# A nanobody meets tRNA 5-methylaminomethyl-2-thiouridine synthase

A lone tryptophan, set in a strand, is our landmark for a site on tRNA 5-methylaminomethyl-2-thiouridine synthase. The site also takes in other hydrophobic strand residues, one face of a helix and an acidic stretch running into a loop.

Here is the target: MPRYFFHIDNHKPFRDDDGEELPDDNAAWREALRTLRTLESNLDPGQHWRLSVRGPRGPLFDITVDTARLG

And here is the starting nanobody: QVQLVESGGGSVQAGGSLRLSCAASGNIRIFRTMGWFRQGPGKEREGVASINIDDGSTYYTDSVKGRFTISQDNAKNTIYLQMNSLKPEDTAMYFCAGRILPVKPLRSPKRAQYWGRGTQVTVSS

A model of the two together, with the target as the first chain:
């Protein structure tokens, strides 16, 4: 199975050196979305989250969330 | 940003007990795994115990099995470490840790993304 690595950058970089064996790129995308979904209850205005997924051929997905209060 | 705050550390005689608490400033279910690490003087930080927040399955390092129990209270957004039959070698700074990546036992510090400031546990002989 291909191995995927999940990296989170929210002002303090974290790299998953162990990685996860997942069937394909679509499975890696679903895991990335699940990680974001579990974070939604703690998402406040003025935050920045970056979740990066690397696959066998290098960088694969990048999800960024920026929130702000405008009024 | 979620903060983890430990409490319950202190000094105790060998054979005694302590209960550590780690309160999350937000919903504990953002974590897939939470747990405890410790760092003794001159030693590297090591995994002690962890719990899968969804299904309650646990991991313990061998030196604490049968003496330490990890548990969770989702209503209070808190995990606990009950430490019984304490030994001088359990003396360390204890850190709460959280993992938001796919579930793994917290065997090493690289598996955690969130950390508390730590609480000191001192066991005197």
């Amino acid at each position: 199975m291909p191995r995927y690595f999940f990296h989170i950058d929210n002002h303090k970089p974290f790299r998953d050196d162990d990685g996860e064996e997942l069937p394909d790129d679509n499975a890696a995308w679903r895991e990335a979305l699940r990680t974001l979904r579990t974070l939604e209850s703690n998402l406040d205005p003025g935050q920045h989250w970056r979740l990066s997924v690397r696959g066998p051929r290098g960088p694969l997905f990048d999800i960024t969330v920026d929130t702000a209060r405008l009024g | 940003q979620v903060q983890l705050v430990e409490s319950g550390g202190g000094s105790v005689q060998a054979g005694g007990s302590l209960r550590l608490s780690c309160a999350a400033s937000g919903n504990i279910r953002i974590f897939r795994t939470m747990g405890w690490f410790r760092q003794g003087p001159g030693k590297e930080r090591e995994g002690v115990a962890s719990i899968n927040i969804d299904d309650g399955s646990t991991y313990y390092t061998d030196s604490v099995k049968g003496r330490f129990t990890i548990s969770q209270d989702n209503a209070k957004n808190t995990i606990y470490l009950q430490m019984n039959s304490l030994k001088p070698e359990d003396t360390a700074m204890y850190f709460c840790a959280g993992r938001i990546l796919p579930v793994k036992p917290l065997r090493s510090p690289k598996r955690a993304q969130y950390w508390g400031r730590g609480t000191q546990v001192t066991v005197s002989s």

All the structures are predicted, and every effect reflects a computed assessment of the interface rather than a measurement. We compare each variant with the parent sequence, meaning the best design up to that point. Substitutions are always in the binder, and numbering runs sequentially along each chain, without an antibody scheme.

## 1. L101W and Q113S

We begin in the binder's CDR3 loop. Leu101 nestles against target Phe6, Ile8, Phe14 and Asp16, while Gln113 leans on the same Phe14. We enlarge the first to tryptophan and shorten the second to serine.

The variant ranks worse and cannot be placed reliably on the target. Tryptophan may be too bulky here, though shortening the glutamine could also matter.

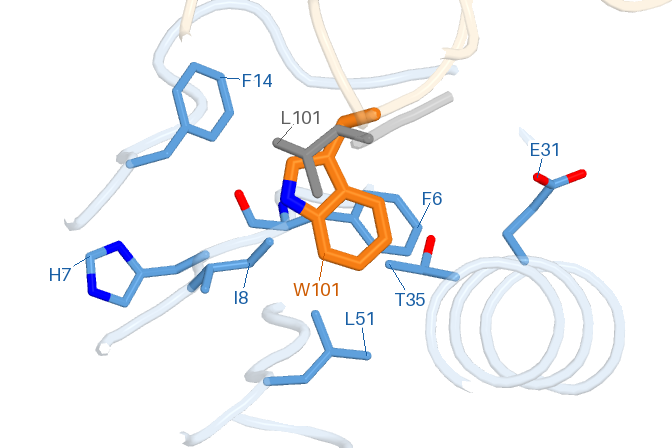
L101W among target residues including Phe6, Ile8 and Phe14, with the old side chain gray, the new one orange and target residues blue. The close-ups each come from a single predicted structure, whose polar contacts are dashed; the text counts only contacts that most of the models share.

## 2. G26H, R32W and K104M

In CDR1, Gly26 grazes target Asn42, and Arg32 pairs with target Glu31 while lying against Arg34 and Thr38. In CDR3, Lys104 forms salt bridges with target Asp18 and Glu20. They become histidine, tryptophan and methionine, respectively.

Predicted binding is reduced, and no dependable pose emerges. Removing positive charges that face acidic residues is a plausible cause.

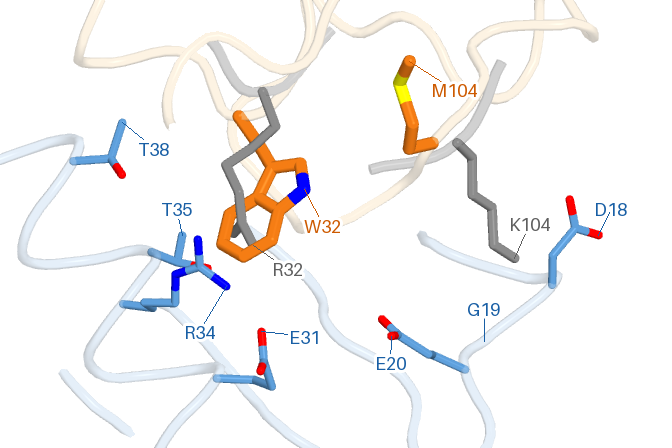
R32W and K104M, with target Asp18, Glu20, Glu31 and Arg34.

## 3. G26W and A112G

Now we alter the fringe. Binder Gly26, just reaching target Asn42, becomes tryptophan, and CDR3's Ala112, brushing target Phe14, becomes glycine.

Predicted binding is essentially unchanged, so we keep the starting sequence. Trp26 rests on target Asn42 and binder Asp54 gains a salt bridge to target Arg34, but other contacts go, including binder Leu101's with target Phe14. The gains and losses may simply cancel.

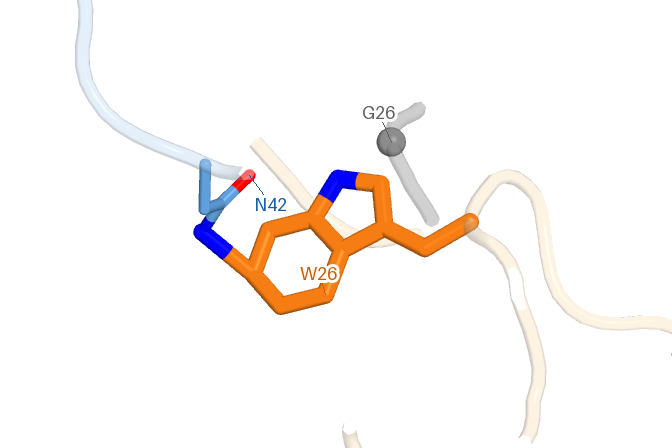
G26W beside target Asn42.

## 4. P105F and S108N

Neither Pro105 nor Ser108, both in CDR3, makes lasting contact with the target. We replace them with phenylalanine and asparagine.

This variant ranks better and becomes the parent sequence. Asn108 hydrogen-bonds to target Asp18, and binder Arg111 gains a salt bridge to target Asp16, although some CDR1 contacts lapse. The longer amide may reach an acid that serine cannot. Phe105 finds no steady partner, but it could contribute by reshaping the loop.

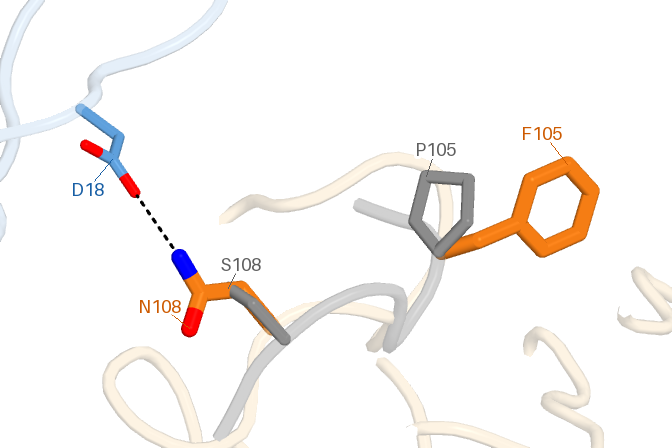
S108N and P105F with target Asp18, the old binder laid onto the new pose.

## 5. I28H and R111S

CDR1's Ile28, which has no regular target contact, becomes histidine. CDR3's Arg111, which forms salt bridges with target Asp16, Asp18 and Glu20 and hydrogen-bonds to the Gly19 backbone, becomes serine.

Predicted binding is improved, and both substitutions carry forward. Ser111 hydrogen-bonds to target Asp18, and binder Arg99 gains a salt bridge to that same acid. Perhaps one arginine covers for the other, though we cannot separate this from any effect of His28, which makes no steady contact.

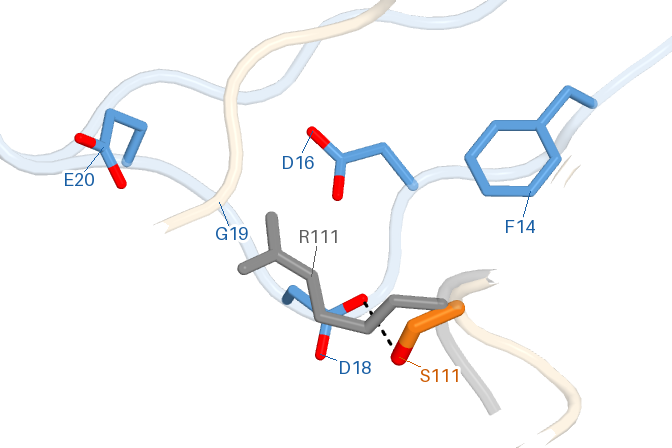
R111S facing target Asp16, Asp18, Gly19 and Glu20.

## 6. H28I, I53T and S111R

We reverse both of those substitutions and also turn Ile53, in CDR2, into threonine. Of the old residues, only Ser111 engages the target, through Asp18.

The result ranks far worse. Arg111 regains salt bridges to target Asp16 and Glu20, while binder Arg99 loses its bridge to target Asp18. The arginines may be competing for one acidic patch. Ile28 and Thr53 show no steady contacts, and the size of the drop is not fully explained.

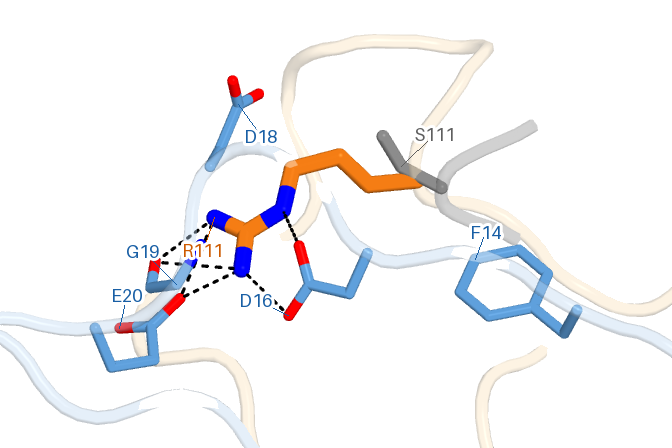
S111R near target Asp16, Asp18, Gly19 and Glu20.

## 7. L101F and P102N

In the current parent sequence, Leu101 touches target Phe6, Ile8, Phe14 and Thr35, and Pro102 sits against target Phe6, Glu20 and Glu31. We try phenylalanine and asparagine in their places.

Predicted binding is sharply reduced, with no trustworthy placement. As with tryptophan earlier, an aromatic ring may fit poorly at 101. Losing proline may also loosen the loop and put a polar group against a hydrophobic surface.

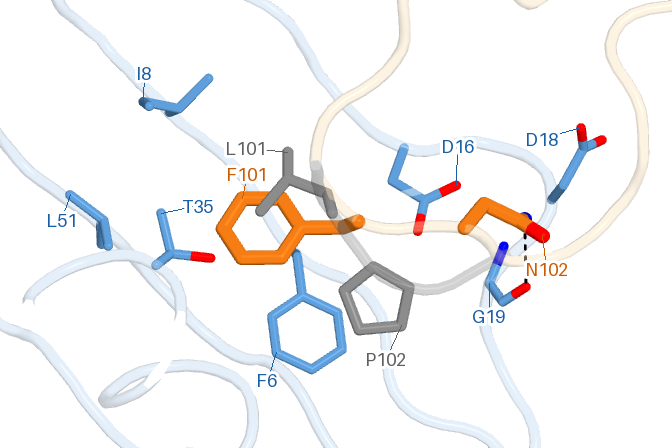
L101F and P102N among target Phe6, Ile8, Thr35 and Leu51.

## 8. R29S, R99T and S111R

CDR1's Arg29, without a steady partner, becomes serine. CDR3's Arg99, lying on target Phe14 and paired with Asp16 and Asp18, becomes threonine. Binder Ser111, hydrogen-bonded to target Asp18, returns to arginine.

The combination ranks better and is our new parent sequence. Arg111 bridges to target Asp16, Asp18 and Glu20, while Ser29 and Thr99 only skim the target. Binder Asn108 bonds to target Asp18 again, and binder Ile100 gains contact with target Ile8 and a backbone hydrogen bond to Thr35. Taken with variants 5 and 6, this suggests that the acidic patch prefers arginine at either 99 or 111 over both together, although no variant isolates that effect.

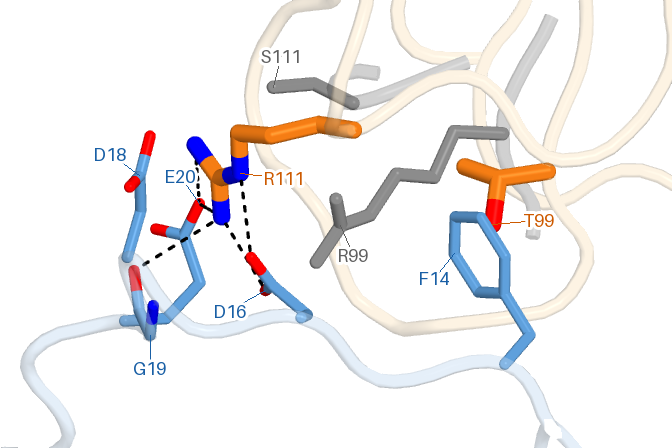
S111R and R99T with target Phe14, Asp16, Asp18 and Glu20.

## 9. I30D and R32G

Let us turn to the target helix. Binder Ile30 rests on its Thr38, while binder Arg32 pairs with its Glu31, hydrogen-bonds to Thr35 and lies along the like-charged Arg34. We substitute aspartate and glycine.

Predicted binding is greatly reduced. The nanobody shifts, with Asp30 hydrogen-bonding to target His11 and CDR2 picking up polar contacts, while binder Leu101 and Pro102 lose target Phe6. The original pair probably helps hold CDR3 in position, and the new contacts appear to be poor compensation.

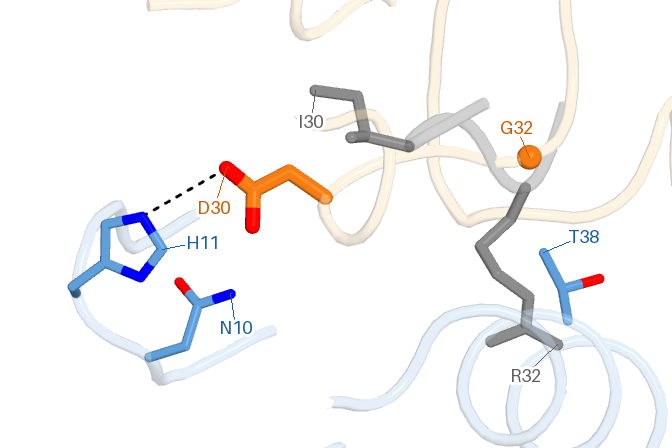
R32G and I30D with target Asn10, His11 and Thr38, the old binder laid onto the new pose.

## 10. G26E and I100G

Binder Gly26, now without a regular contact, becomes glutamate. Binder Ile100, tucked among target Ile8, Thr35, Leu39 and our landmark Trp49, becomes glycine.

This pair ranks far worse, and the pose becomes uncertain. Glycine would leave the hydrophobic space between helix and strands unfilled, which seems the likelier cause, though the added charge may contribute.

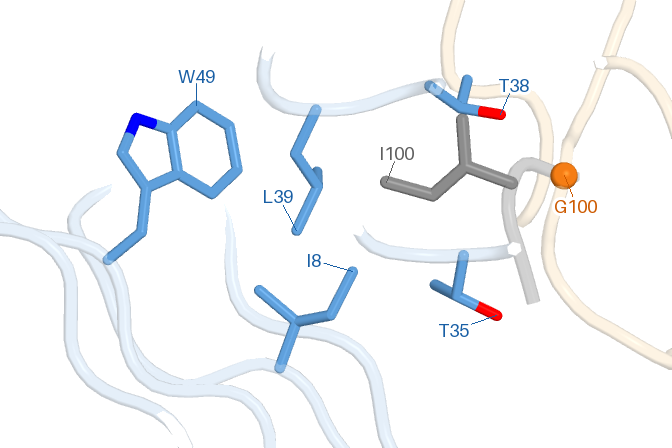
I100G amid target Ile8, Thr35, Leu39 and Trp49.

## 11. H28I and I53R

Binder His28 lightly brushes target Ser41, and binder Ile53 has no lasting partner. They become isoleucine and arginine.

The ranking hardly moves, and the parent sequence stays. Neither new side chain settles against the target, which probably explains why such different chemistry is tolerated. It also cautions us against crediting His28 for variant 5.

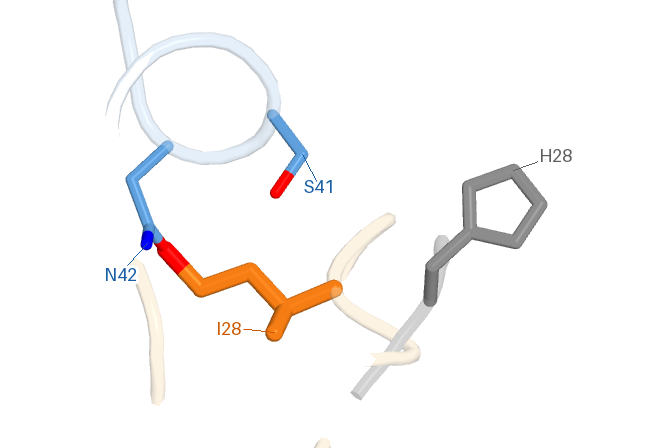
H28I near target Ser41 and Asn42.

## 12. S29R and A112F

Binder Ser29 just reaches target Thr38, as binder Ala112 does target Phe14. We enlarge them to arginine and phenylalanine.

Predicted binding is much reduced, leaving no reliable pose to inspect. Earlier parent sequences accommodate Arg29, so suspicion falls on Phe112, which may crowd target Phe14 or its own loop. The slight original contacts cannot settle the question.

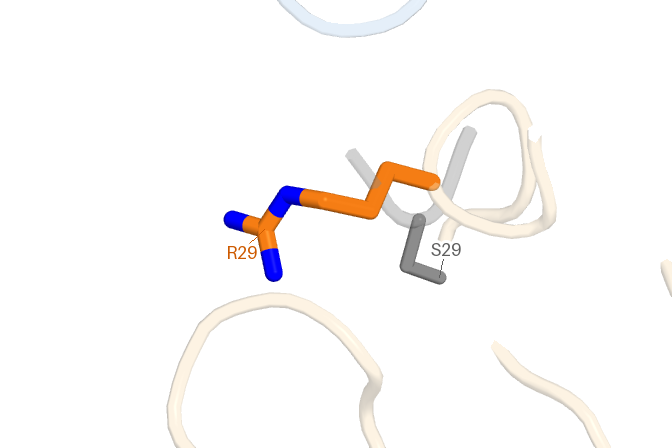
S29R, with no target residue close enough to be drawn.

## 13. H28Q and K104N

Binder His28, at the edge of target Ser41, becomes glutamine. Binder Lys104, whose contact is now a backbone hydrogen bond to target Glu20, becomes asparagine.

The variant ranks far worse and finds no convincing position. A backbone bond could survive a change of side chain, so the contacts alone do not explain this. Lysine's charge may still help near the acidic loop, which would also fit variant 2.

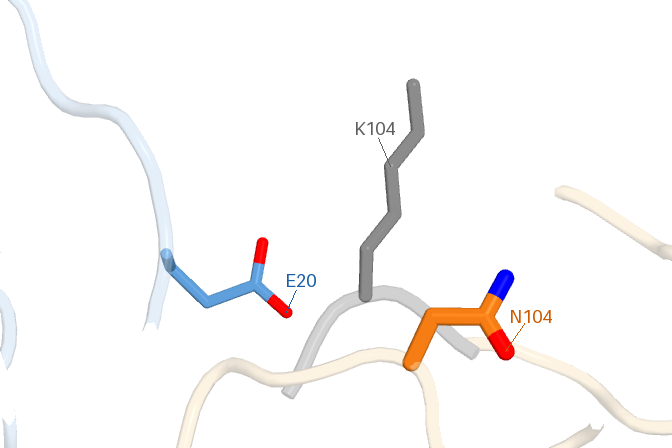
K104N beside target Glu20, the variant laid onto the earlier design's pose.

## 14. H28T and V103S

This time binder His28, near target Ser41, becomes threonine. CDR3's Val103, in glancing contact with target Asp16 and Glu20, becomes serine.

We see a large reduction in predicted binding. Thr28 has no steady partner, and Ser103 still grazes target Glu20. Elsewhere, binder Arg111 loses its salt bridge to target Asp18, and binder Arg32 its hydrogen bond to the target's Glu31 backbone. Valine may support the loop's shape, but these modest changes explain the drop only partly.

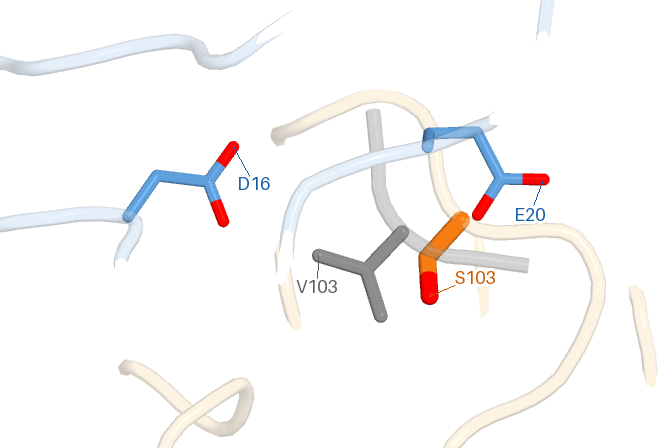
V103S with target Asp16 and Glu20.

## 15. I100Y, L101I and R111F

Binder Ile100 contacts target Ile8, Thr35, Leu39 and Trp49, and its neighbor Leu101 contacts target Phe6, Ile8 and Phe14. Binder Arg111 spans the acidic patch. They become tyrosine, isoleucine and phenylalanine.

The trio ranks far worse, with no well-defined complex. Any of them could be responsible: tyrosine may overfill its space, isoleucine branches differently from leucine, and phenylalanine cannot form salt bridges.

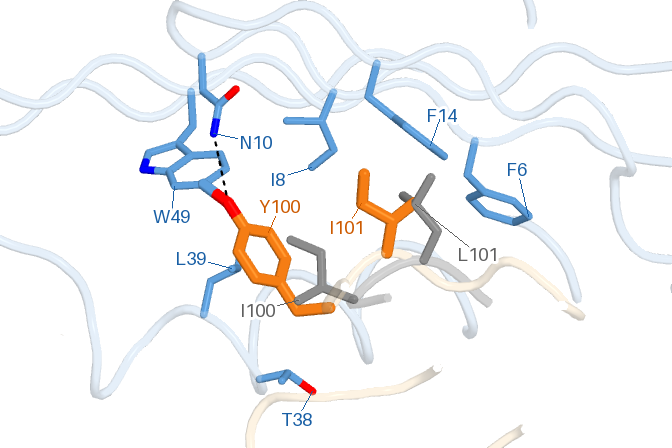
I100Y and L101I among target Phe6, Ile8, Phe14, Leu39 and Trp49.

## 16. F31L and N108L

CDR1's Phe31 makes no consistent target contact, while CDR3's Asn108 hydrogen-bonds to target Asp18. Both become leucine.

Predicted binding is strongly reduced, and the binder's placement is unresolved. Leucine's side chain cannot donate that hydrogen bond and is a poor neighbor for a carboxylate. Phe31 might also support CDR1 from within, so the blame may be shared.

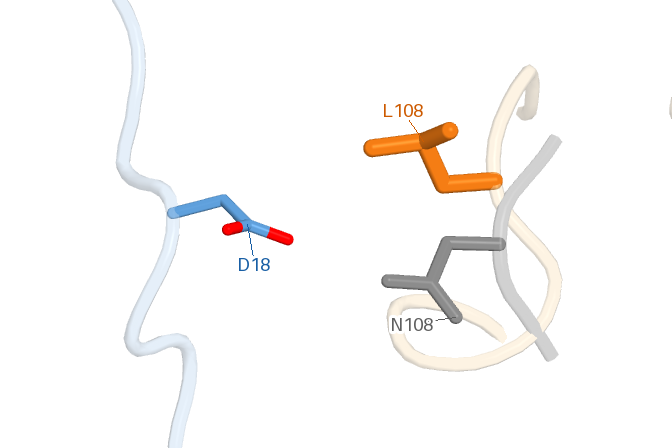
N108L beside target Asp18.

## 17. P102Y, R111N and A112F

In CDR3, Pro102 lies against target Phe6 and Glu31, Arg111 pairs with target Asp16, Asp18 and Glu20, and Ala112 skims target Phe14. We substitute tyrosine, asparagine and phenylalanine.

This variant ranks far worse, without a credible pose. Added bulk at 102 and 112 may obstruct the fit, and with threonine at 99, no arginine there can cover for the loss of Arg111.

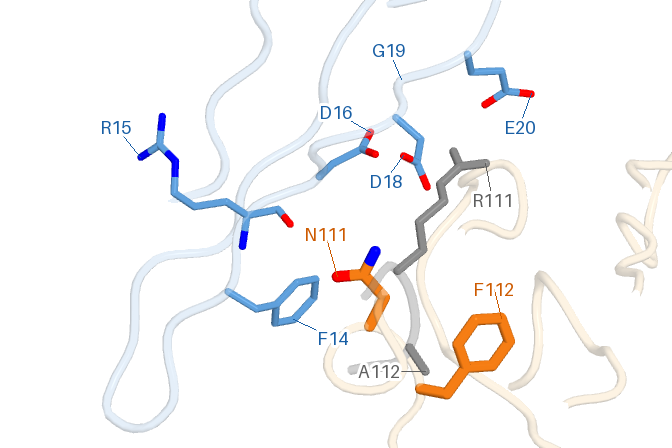
R111N and A112F with target Phe14, Asp16, Asp18 and Glu20.

## What this target wants from a binder

The best design overall is variant 8, which carries I28H, R29S, R99T, P105F and S108N. It ranks far better than the start, though its predicted interface is only moderately confident.

Here is its sequence: QVQLVESGGGSVQAGGSLRLSCAASGNHSIFRTMGWFRQGPGKEREGVASINIDDGSTYYTDSVKGRFTISQDNAKNTIYLQMNSLKPEDTAMYFCAGTILPVKFLRNPKRAQYWGRGTQVTVSS

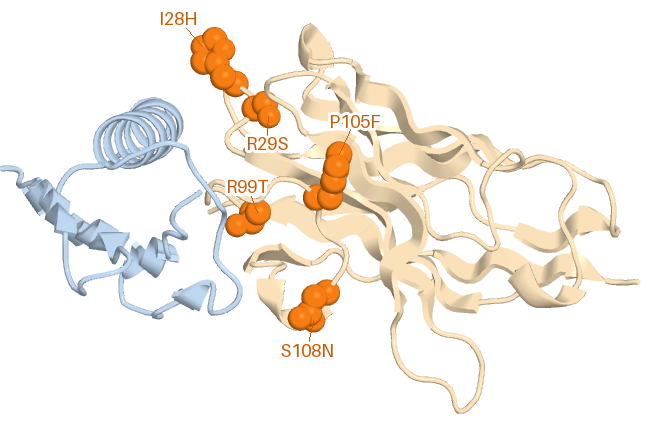
The whole final complex, with the target pale blue, the binder pale orange and side chains that differ from the start as orange spheres.

The predictions favor a compact hydrophobic center in CDR3. Binder Ile100 fits against target Ile8, Leu39 and Trp49, binder Leu101 against target Phe6, Ile8 and Phe14, and binder Pro102 against target Phe6 and Glu31. Binder Gln113 borders this center at target Phe14.

For the target's Asp16, Asp18 and Glu20, they favor well-placed positive charge and hydrogen-bond donors: binder Arg111, Asn108 and Lys104, with a small neutral residue at 99. Along the helix, they favor a hydrophobic binder Ile30 on target Thr38 and a long, basic binder Arg32 reaching target Glu31 and Thr35.

Because the substitutions come in groups, advice on any one position is an inference. With that caution, the predictions favor keeping binder Phe31 and Val103 despite their scant contacts. They argue against aromatic rings at 100 to 102 or at 112, glycine at 100, loss of charge at 32 or 104, and arginines at 99 and 111 together.